Side-chain replacements in a nanobody designed against ribonuclease Sa3

The starting design is a nanobody modelled against the bacterial guanyl-specific ribonuclease Sa3, with CDR3 running along a target strand and its adjoining loop. Residues are numbered sequentially along each chain, not by an antibody scheme.

Target: MGTVRESRLPVEARRTLVLIDKGGPFPYAKDGVVFGNFEGHLPKHRRGYYHEYTVSTPGSHDRGARRMVTGQGGEIYYTDDHYNSFRAVLR

Starting design: QVQLVESGGGLVQAGGSLRLSCGASGTIGDIEEMGWYRQASGKQRELVASIFSGGSTRYADSVKGRFTISRDNAKNTVYLQMNSLKPEDTAVYYCKARVIFPRESNAYWGQGTQVTVSS

Predicted complex (target, then binder):
Amino acid sequence: MGTVRESRLPVEARRTLVLIDKGGPFPYAKDGVVFGNFEGHLPKHRRGYYHEYTVSTPGSHDRGARRMVTGQGGEIYYTDDHYNSFRAVLR
Amino acid sequence: QVQLVESGGGLVQAGGSLRLSCGASGTIGDIEEMGWYRQASGKQRELVASIFSGGSTRYADSVKGRFTISRDNAKNTVYLQMNSLKPEDTAVYYCKARVIFPRESNAYWGQGTQVTVSS
């Protein structure tokens, strides 16, 4: 799995991290739901370990394809292709 | 659980057309995205086309202008119209849906349907 430093993320992704660190409030109704990891792109853990959050796409009326996924161990993953691939975020 | 059933694959000559269908059934939350991926022998699975609940679409560069994805929301069905088929389009085509339940998001895959394009 590739990596990306937090400082190299799009500004919208860094804003989402701020909201995650604060515990919200989140702008999308589905933010904070469990990410099931059914495809196994992330390290295997029990259901409920991962939660997902929207990274807004400028000019989009829907959630777009960008997401942040967090793990209970403090892991942070970023996808810009709607869960098809992830990069680990280095803080 | 969500079940995805693909249909419409088969053997076709180069230059021909096929239309794939994928219907979603079972306990269904909100379907955020449905789409098609393909895997040719010895290659990684790749996105072909997908459509979001808001109507936005994505296409692989190799299929732009030849393939069209569409969705019938009332039937939870996605279609892939494949025109001007080439031998390099030969692959197993998989339907995928991202479903958002009240507290969980999951991906579901169909069993795949073979598309073979002969010269």

CDR3 forms backbone hydrogen bonds with target V34 and G36, packs against target F38, and makes salt bridges with target E39 and R47. In CDR1, D30 pairs with target K30, and E32 with target R63 and R67. Binder E33, F52 and R98 gather around target H82. All structures and binding effects described here are computed, and none is measured. Each step modifies the parent, meaning the best design so far.

Step 1 introduces A107P in CDR3, and the predicted interaction with the target is greatly strengthened. Alanine packs only against target E39, whereas proline also reaches target F38. Its ring probably adds nonpolar contact while stiffening the loop. Nearby, binder R103 gains hydrogen bonds to the target backbone at A29 and D31, although binder E32 leaves target H82. This variant becomes the parent.

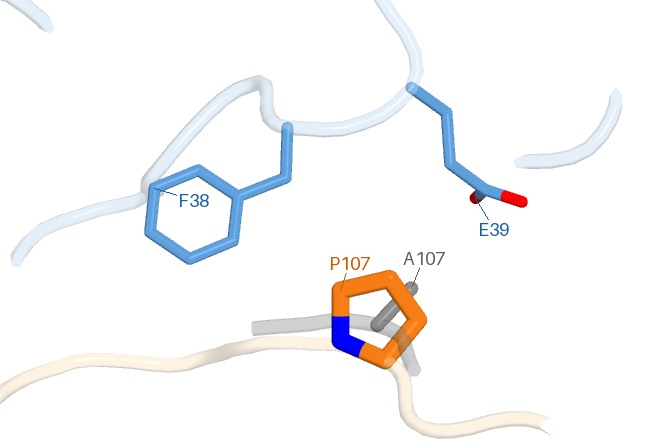
A107P beside target F38 and E39, with the old side chain gray, the new one orange and target residues blue. Throughout, dashed lines are the polar contacts of just the one model drawn; the text counts only contacts that most of the models share.

Step 2 combines P102Q and N106R in CDR3, and the modelled interaction gains strength over the parent. Neither residue at 102 makes steady contact. N106 only grazes target G36 and F38, while the longer arginine packs against F38, despite a nearby like charge on target R47. That packing may help, but the replacements are not separated. Both are carried forward.

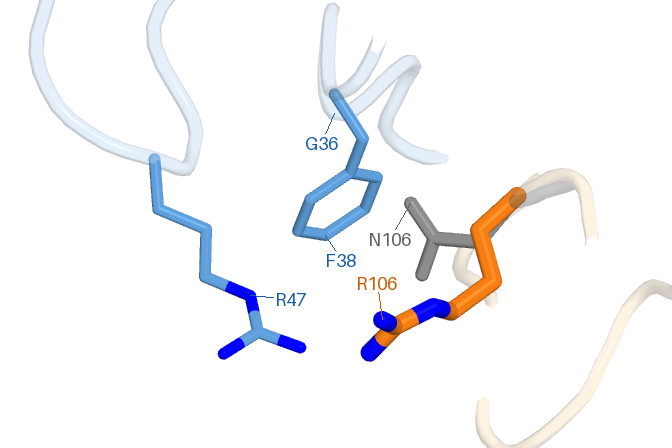
N106R with target G36, F38 and R47.

After E32D and Q102N in step 3, the predicted interface is plausibly as stable as before. The shorter acid in CDR1 keeps the salt bridges to target R63 and R67, loses one to target K30 and gains a hydrogen bond to target H82. Position 102 still has no steady partner. The parent is retained.

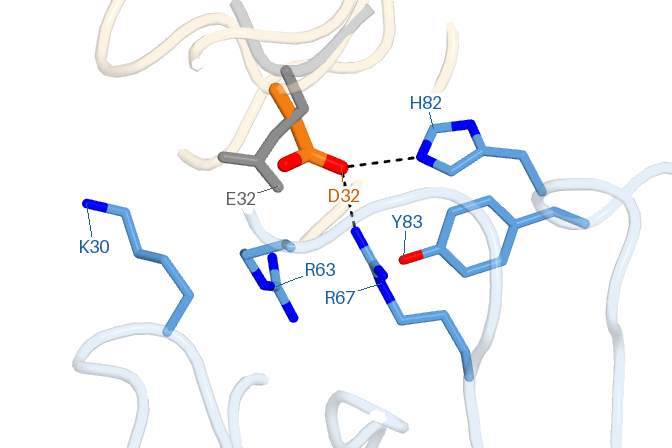
E32D with target K30, R63, R67, H82 and Y83.

Step 4 pairs G54E with R106Y, and the predicted interaction is greatly weakened. No reliable pose emerges, so new contacts cannot be described. In the parent, the backbone of CDR2 residue G54 hydrogen-bonds to target D62. A glutamate there might repel that acid, although replacing the arginine on target F38 could also matter. Neither is kept.

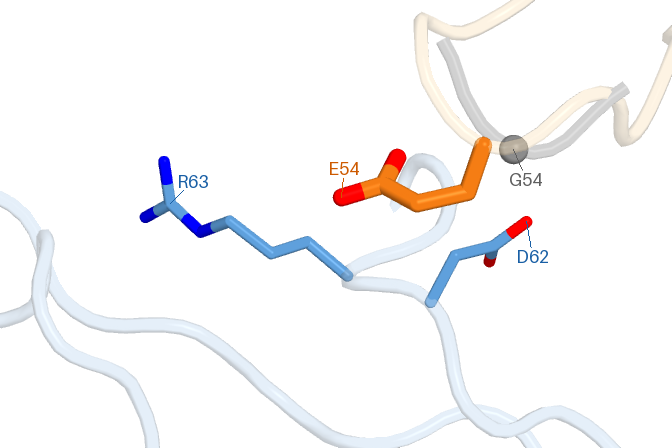
G54E near target D62 and R63.

With R98K and P107S in step 5, the modelled interaction loses much of the parent's strength. Lysine still packs on target H82 and Y83 but lacks the arginine's salt bridge to target E39. Serine touches E39 but not target F38, undoing the packing that proline adds. Either loss could contribute, and the parent stands.

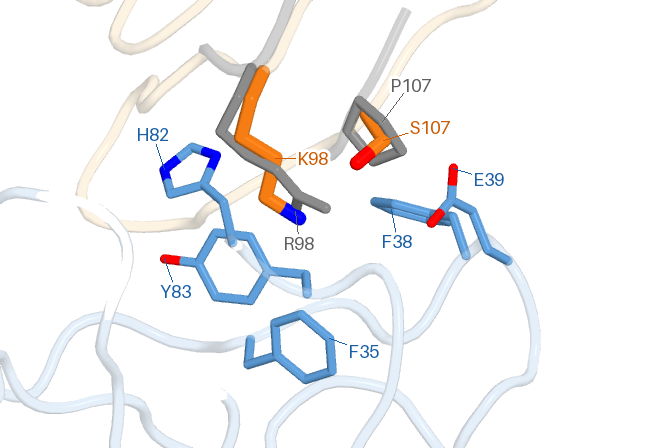
R98K and P107S with target F35, F38, E39, H82 and Y83.

After S105R in step 6, the predicted interface is plausibly far less stable. Serine hydrogen-bonds to target E52 from the CDR3 stretch that pairs with target V34. Arginine keeps the backbone pairing, forms a salt bridge with E52 and packs on target F35 and Y83, but approaches the positive target R63 and R67. Crowding, perhaps worsened by repulsion, seems to outweigh the added contacts. Serine stays.

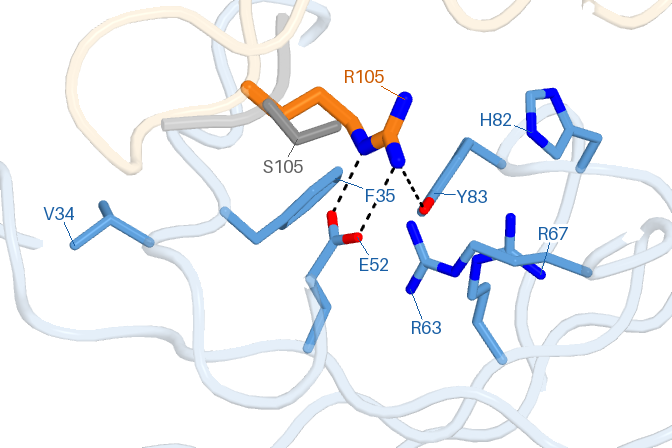
S105R among target V34, F35, E52, R63, R67, H82 and Y83.

Step 7 makes F52L and P107I, and the predicted interaction is weakened. In CDR2, phenylalanine covers target G64, A65 and H82, while the smaller leucine misses A65. Isoleucine retains contact with target F38 and E39 but cannot restrain the backbone as proline does. Either difference may be responsible, and both replacements are dropped.

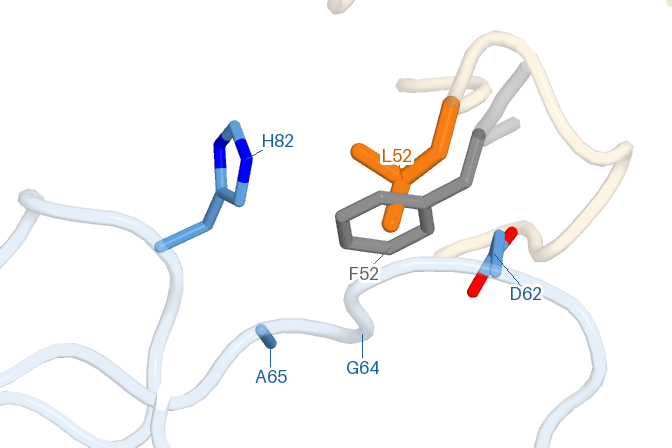
F52L with target D62, G64, A65 and H82.

With S56A and R98K in step 8, the modelled interaction gains strength over the parent. Alanine in CDR2 gives up a hydrogen bond to target D62. Lysine gives up the target E39 salt bridge and Y83 packing, but stays against target H82 and now hydrogen-bonds to its backbone and to target N84. These bonds are absent in step 5, suggesting that lysine's fit depends on its surroundings. This variant becomes the parent.

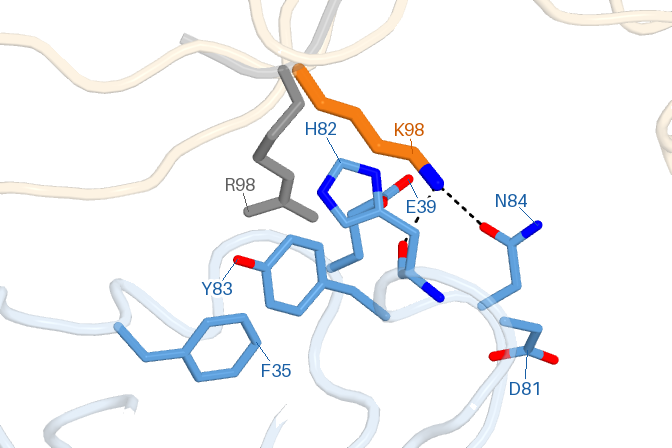
R98K with target F35, E39, D81, H82, Y83 and N84.

After D30H and F52V in step 9, the predicted interface is plausibly much less stable, and the binder has no dependable placement. Histidine removes the acid that pairs with target K30, and valine offers less surface than the ring lying on target A65 and H82. Their effects cannot be separated, and neither is kept.

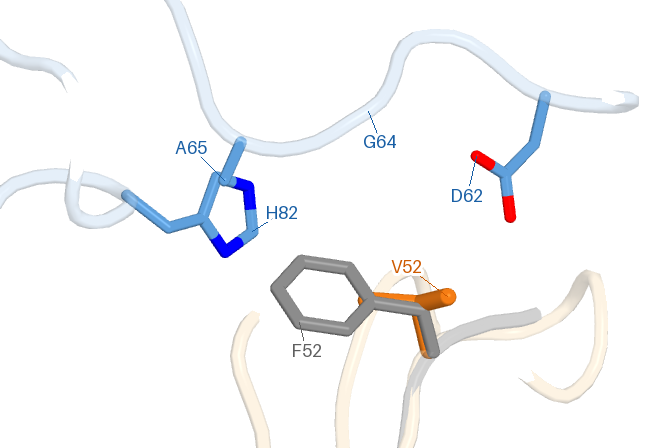
F52V laid onto the parent's pose, with target D62, G64, A65 and H82.

Step 10 brings E33D and S53R, and the predicted interaction is greatly weakened. Aspartate preserves the hydrogen bond and packing with target H82. Serine 53 only brushes target D62, and arginine finds no steady partner. The cost may be indirect, since binder K98 loses both hydrogen bonds and binder R58 loses its bond to the target D81 backbone. The parent is unchanged.

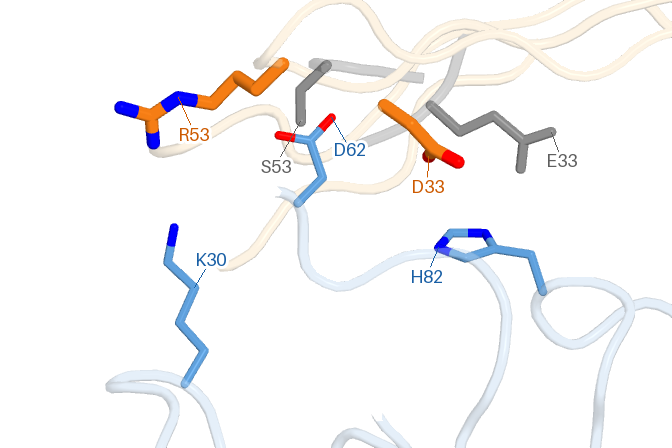
E33D and S53R with target K30, D62 and H82.

With F52L and G54E in step 11, the modelled interaction loses much of its strength, and no trustworthy pose is found. The pair removes the ring on target A65 and H82 and adds an acid where the parent meets target D62. Each replacement has now appeared in two unfavorable pairs, though never alone. Both are discarded.

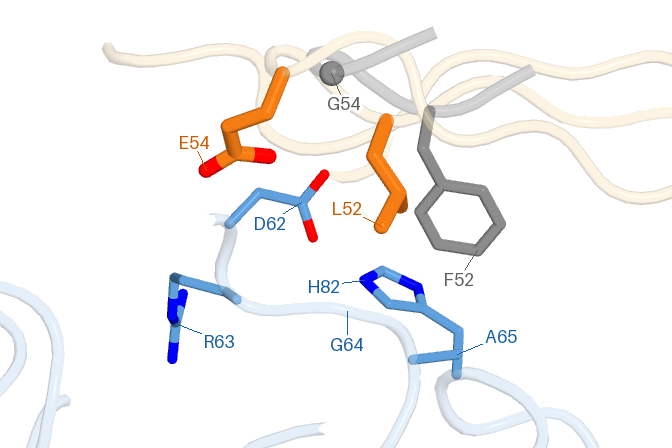
F52L and G54E with target D62, R63, G64, A65 and H82.

After R58K and I100L in step 12, the predicted interface is plausibly far less stable. The CDR2 arginine hydrogen-bonds to the target D81 backbone, which the shorter lysine hardly reaches. Leucine in CDR3 packs on target K30 and V33, as isoleucine does. The lost bond is the visible difference, though altered branching at 100 may also count. The parent remains.

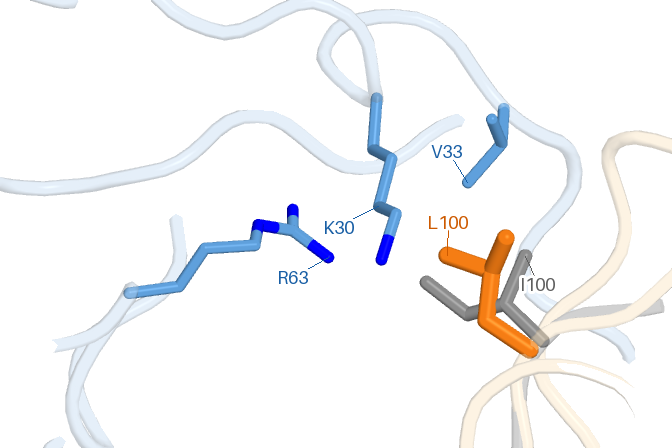
I100L with target K30, V33 and R63.

Step 13 joins E33Q and S105L, and the predicted interaction is greatly weakened. Glutamine packs on target H82 without the glutamate's hydrogen bond. Leucine adds packing on target F35 and Y83 but loses the hydrogen bond to target E52 and the backbone bond to target G36. Added nonpolar contact apparently does not compensate, and neither replacement is kept.

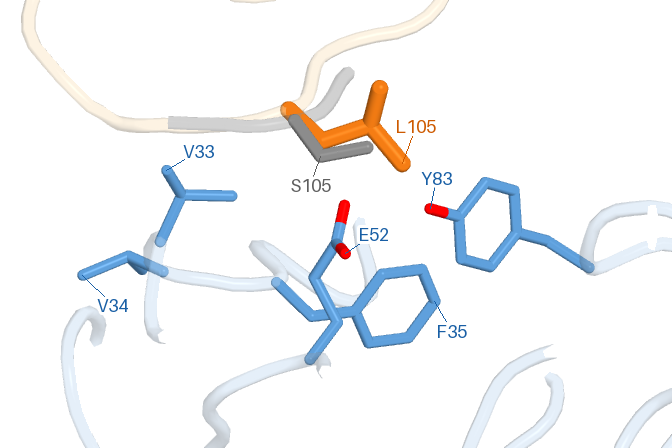
S105L with target V33, V34, F35, E52 and Y83.

With K98R alone in step 14, the modelled interaction loses a great deal of strength against the parent. Arginine recovers the target E39 salt bridge and Y83 packing but forfeits the hydrogen bonds to the target H82 backbone and N84. Lysine's compact ammonium group apparently suits this site better. The reversal points to R98K rather than S56A as the source of the gain in step 8, and lysine stays.

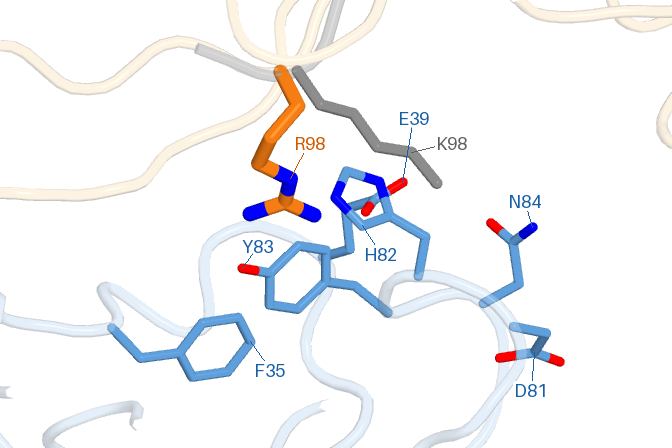
K98R with target F35, E39, D81, H82, Y83 and N84.

After R58K and R106N in step 15, the predicted interface is plausibly much less stable, with no reliable pose. The parent's arginines reach the target D81 backbone and F38, respectively, and earlier models show both shorter residues only grazing those partners. Lost reach is a likely explanation, and the pair is dropped.

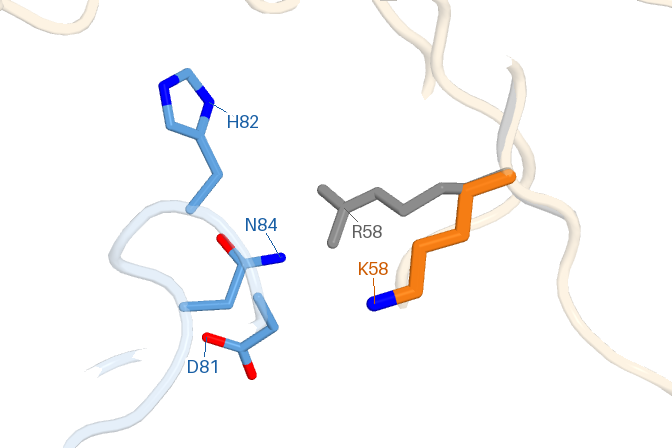
R58K laid onto the parent's pose, with target D81, H82 and N84.

Step 16 introduces I100W and S105W, and the predicted interaction is greatly weakened. The binder again lacks a credible placement. Two bulky rings may not fit where isoleucine meets target K30 and V33 and serine meets target V34, G36 and E52. The parent is retained.

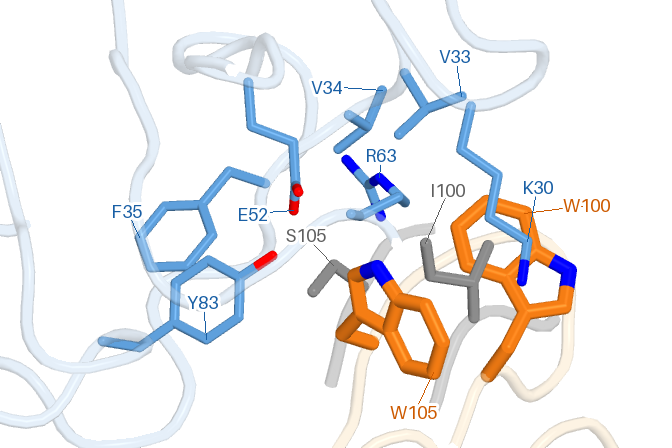
I100W and S105W with target K30, V33, V34, F35, E52, R63 and Y83.

With I100S in step 17, the modelled interaction loses much of the parent's strength. Serine still touches target K30 but no longer packs on target V33, and binder S105 loses its backbone bond to target G36. Isoleucine's particular nonpolar shape probably helps seat CDR3, and it is kept.

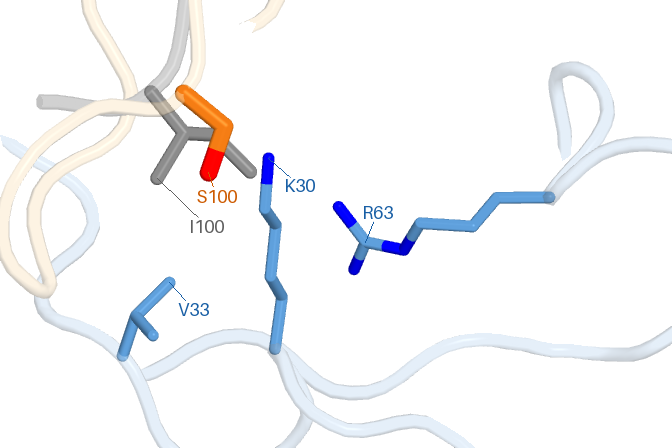
I100S with target K30, V33 and R63.

The best design overall comes from step 8 and carries S56A, R98K, P102Q, N106R and P107 in place of the starting alanine. Its interface is confidently modelled, and it is predicted to bind far better than the starting design.

Final design: QVQLVESGGGLVQAGGSLRLSCGASGTIGDIEEMGWYRQASGKQRELVASIFSGGATRYADSVKGRFTISRDNAKNTVYLQMNSLKPEDTAVYYCKAKVIFQRESRPYWGQGTQVTVSS

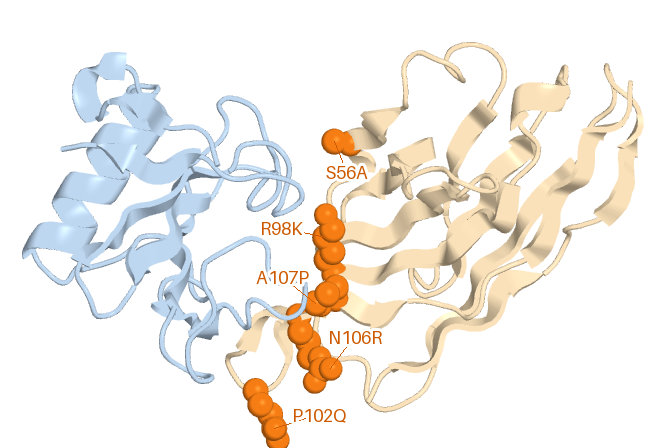
The final complex, with the target pale blue, the binder pale orange and side chains that differ from the start as orange spheres.

The predictions favor a CDR3 that pairs with the target backbone at V34 and G36, with proline at 107 against target F38 and E39, isoleucine at 100 on target V33, and a small serine at 105 bonding to target E52. Lysine at 98 is preferred to arginine when it can bond to the target H82 backbone and N84. These positions have support from single replacements.

Paired replacements more tentatively favor phenylalanine at 52 and glutamate at 33 around target H82, glycine at 54 beside target D62, and long arginines at 58 and 106 reaching target D81 and F38. Acids at binder 30 and 32 complement target K30, R63 and R67, and either acid appears tolerated at 32. The predictions disfavor bulk at 105, a small polar residue at 100, an acid at 54 and smaller side chains at 52, and they give no reason to assume that an extra salt bridge improves binding.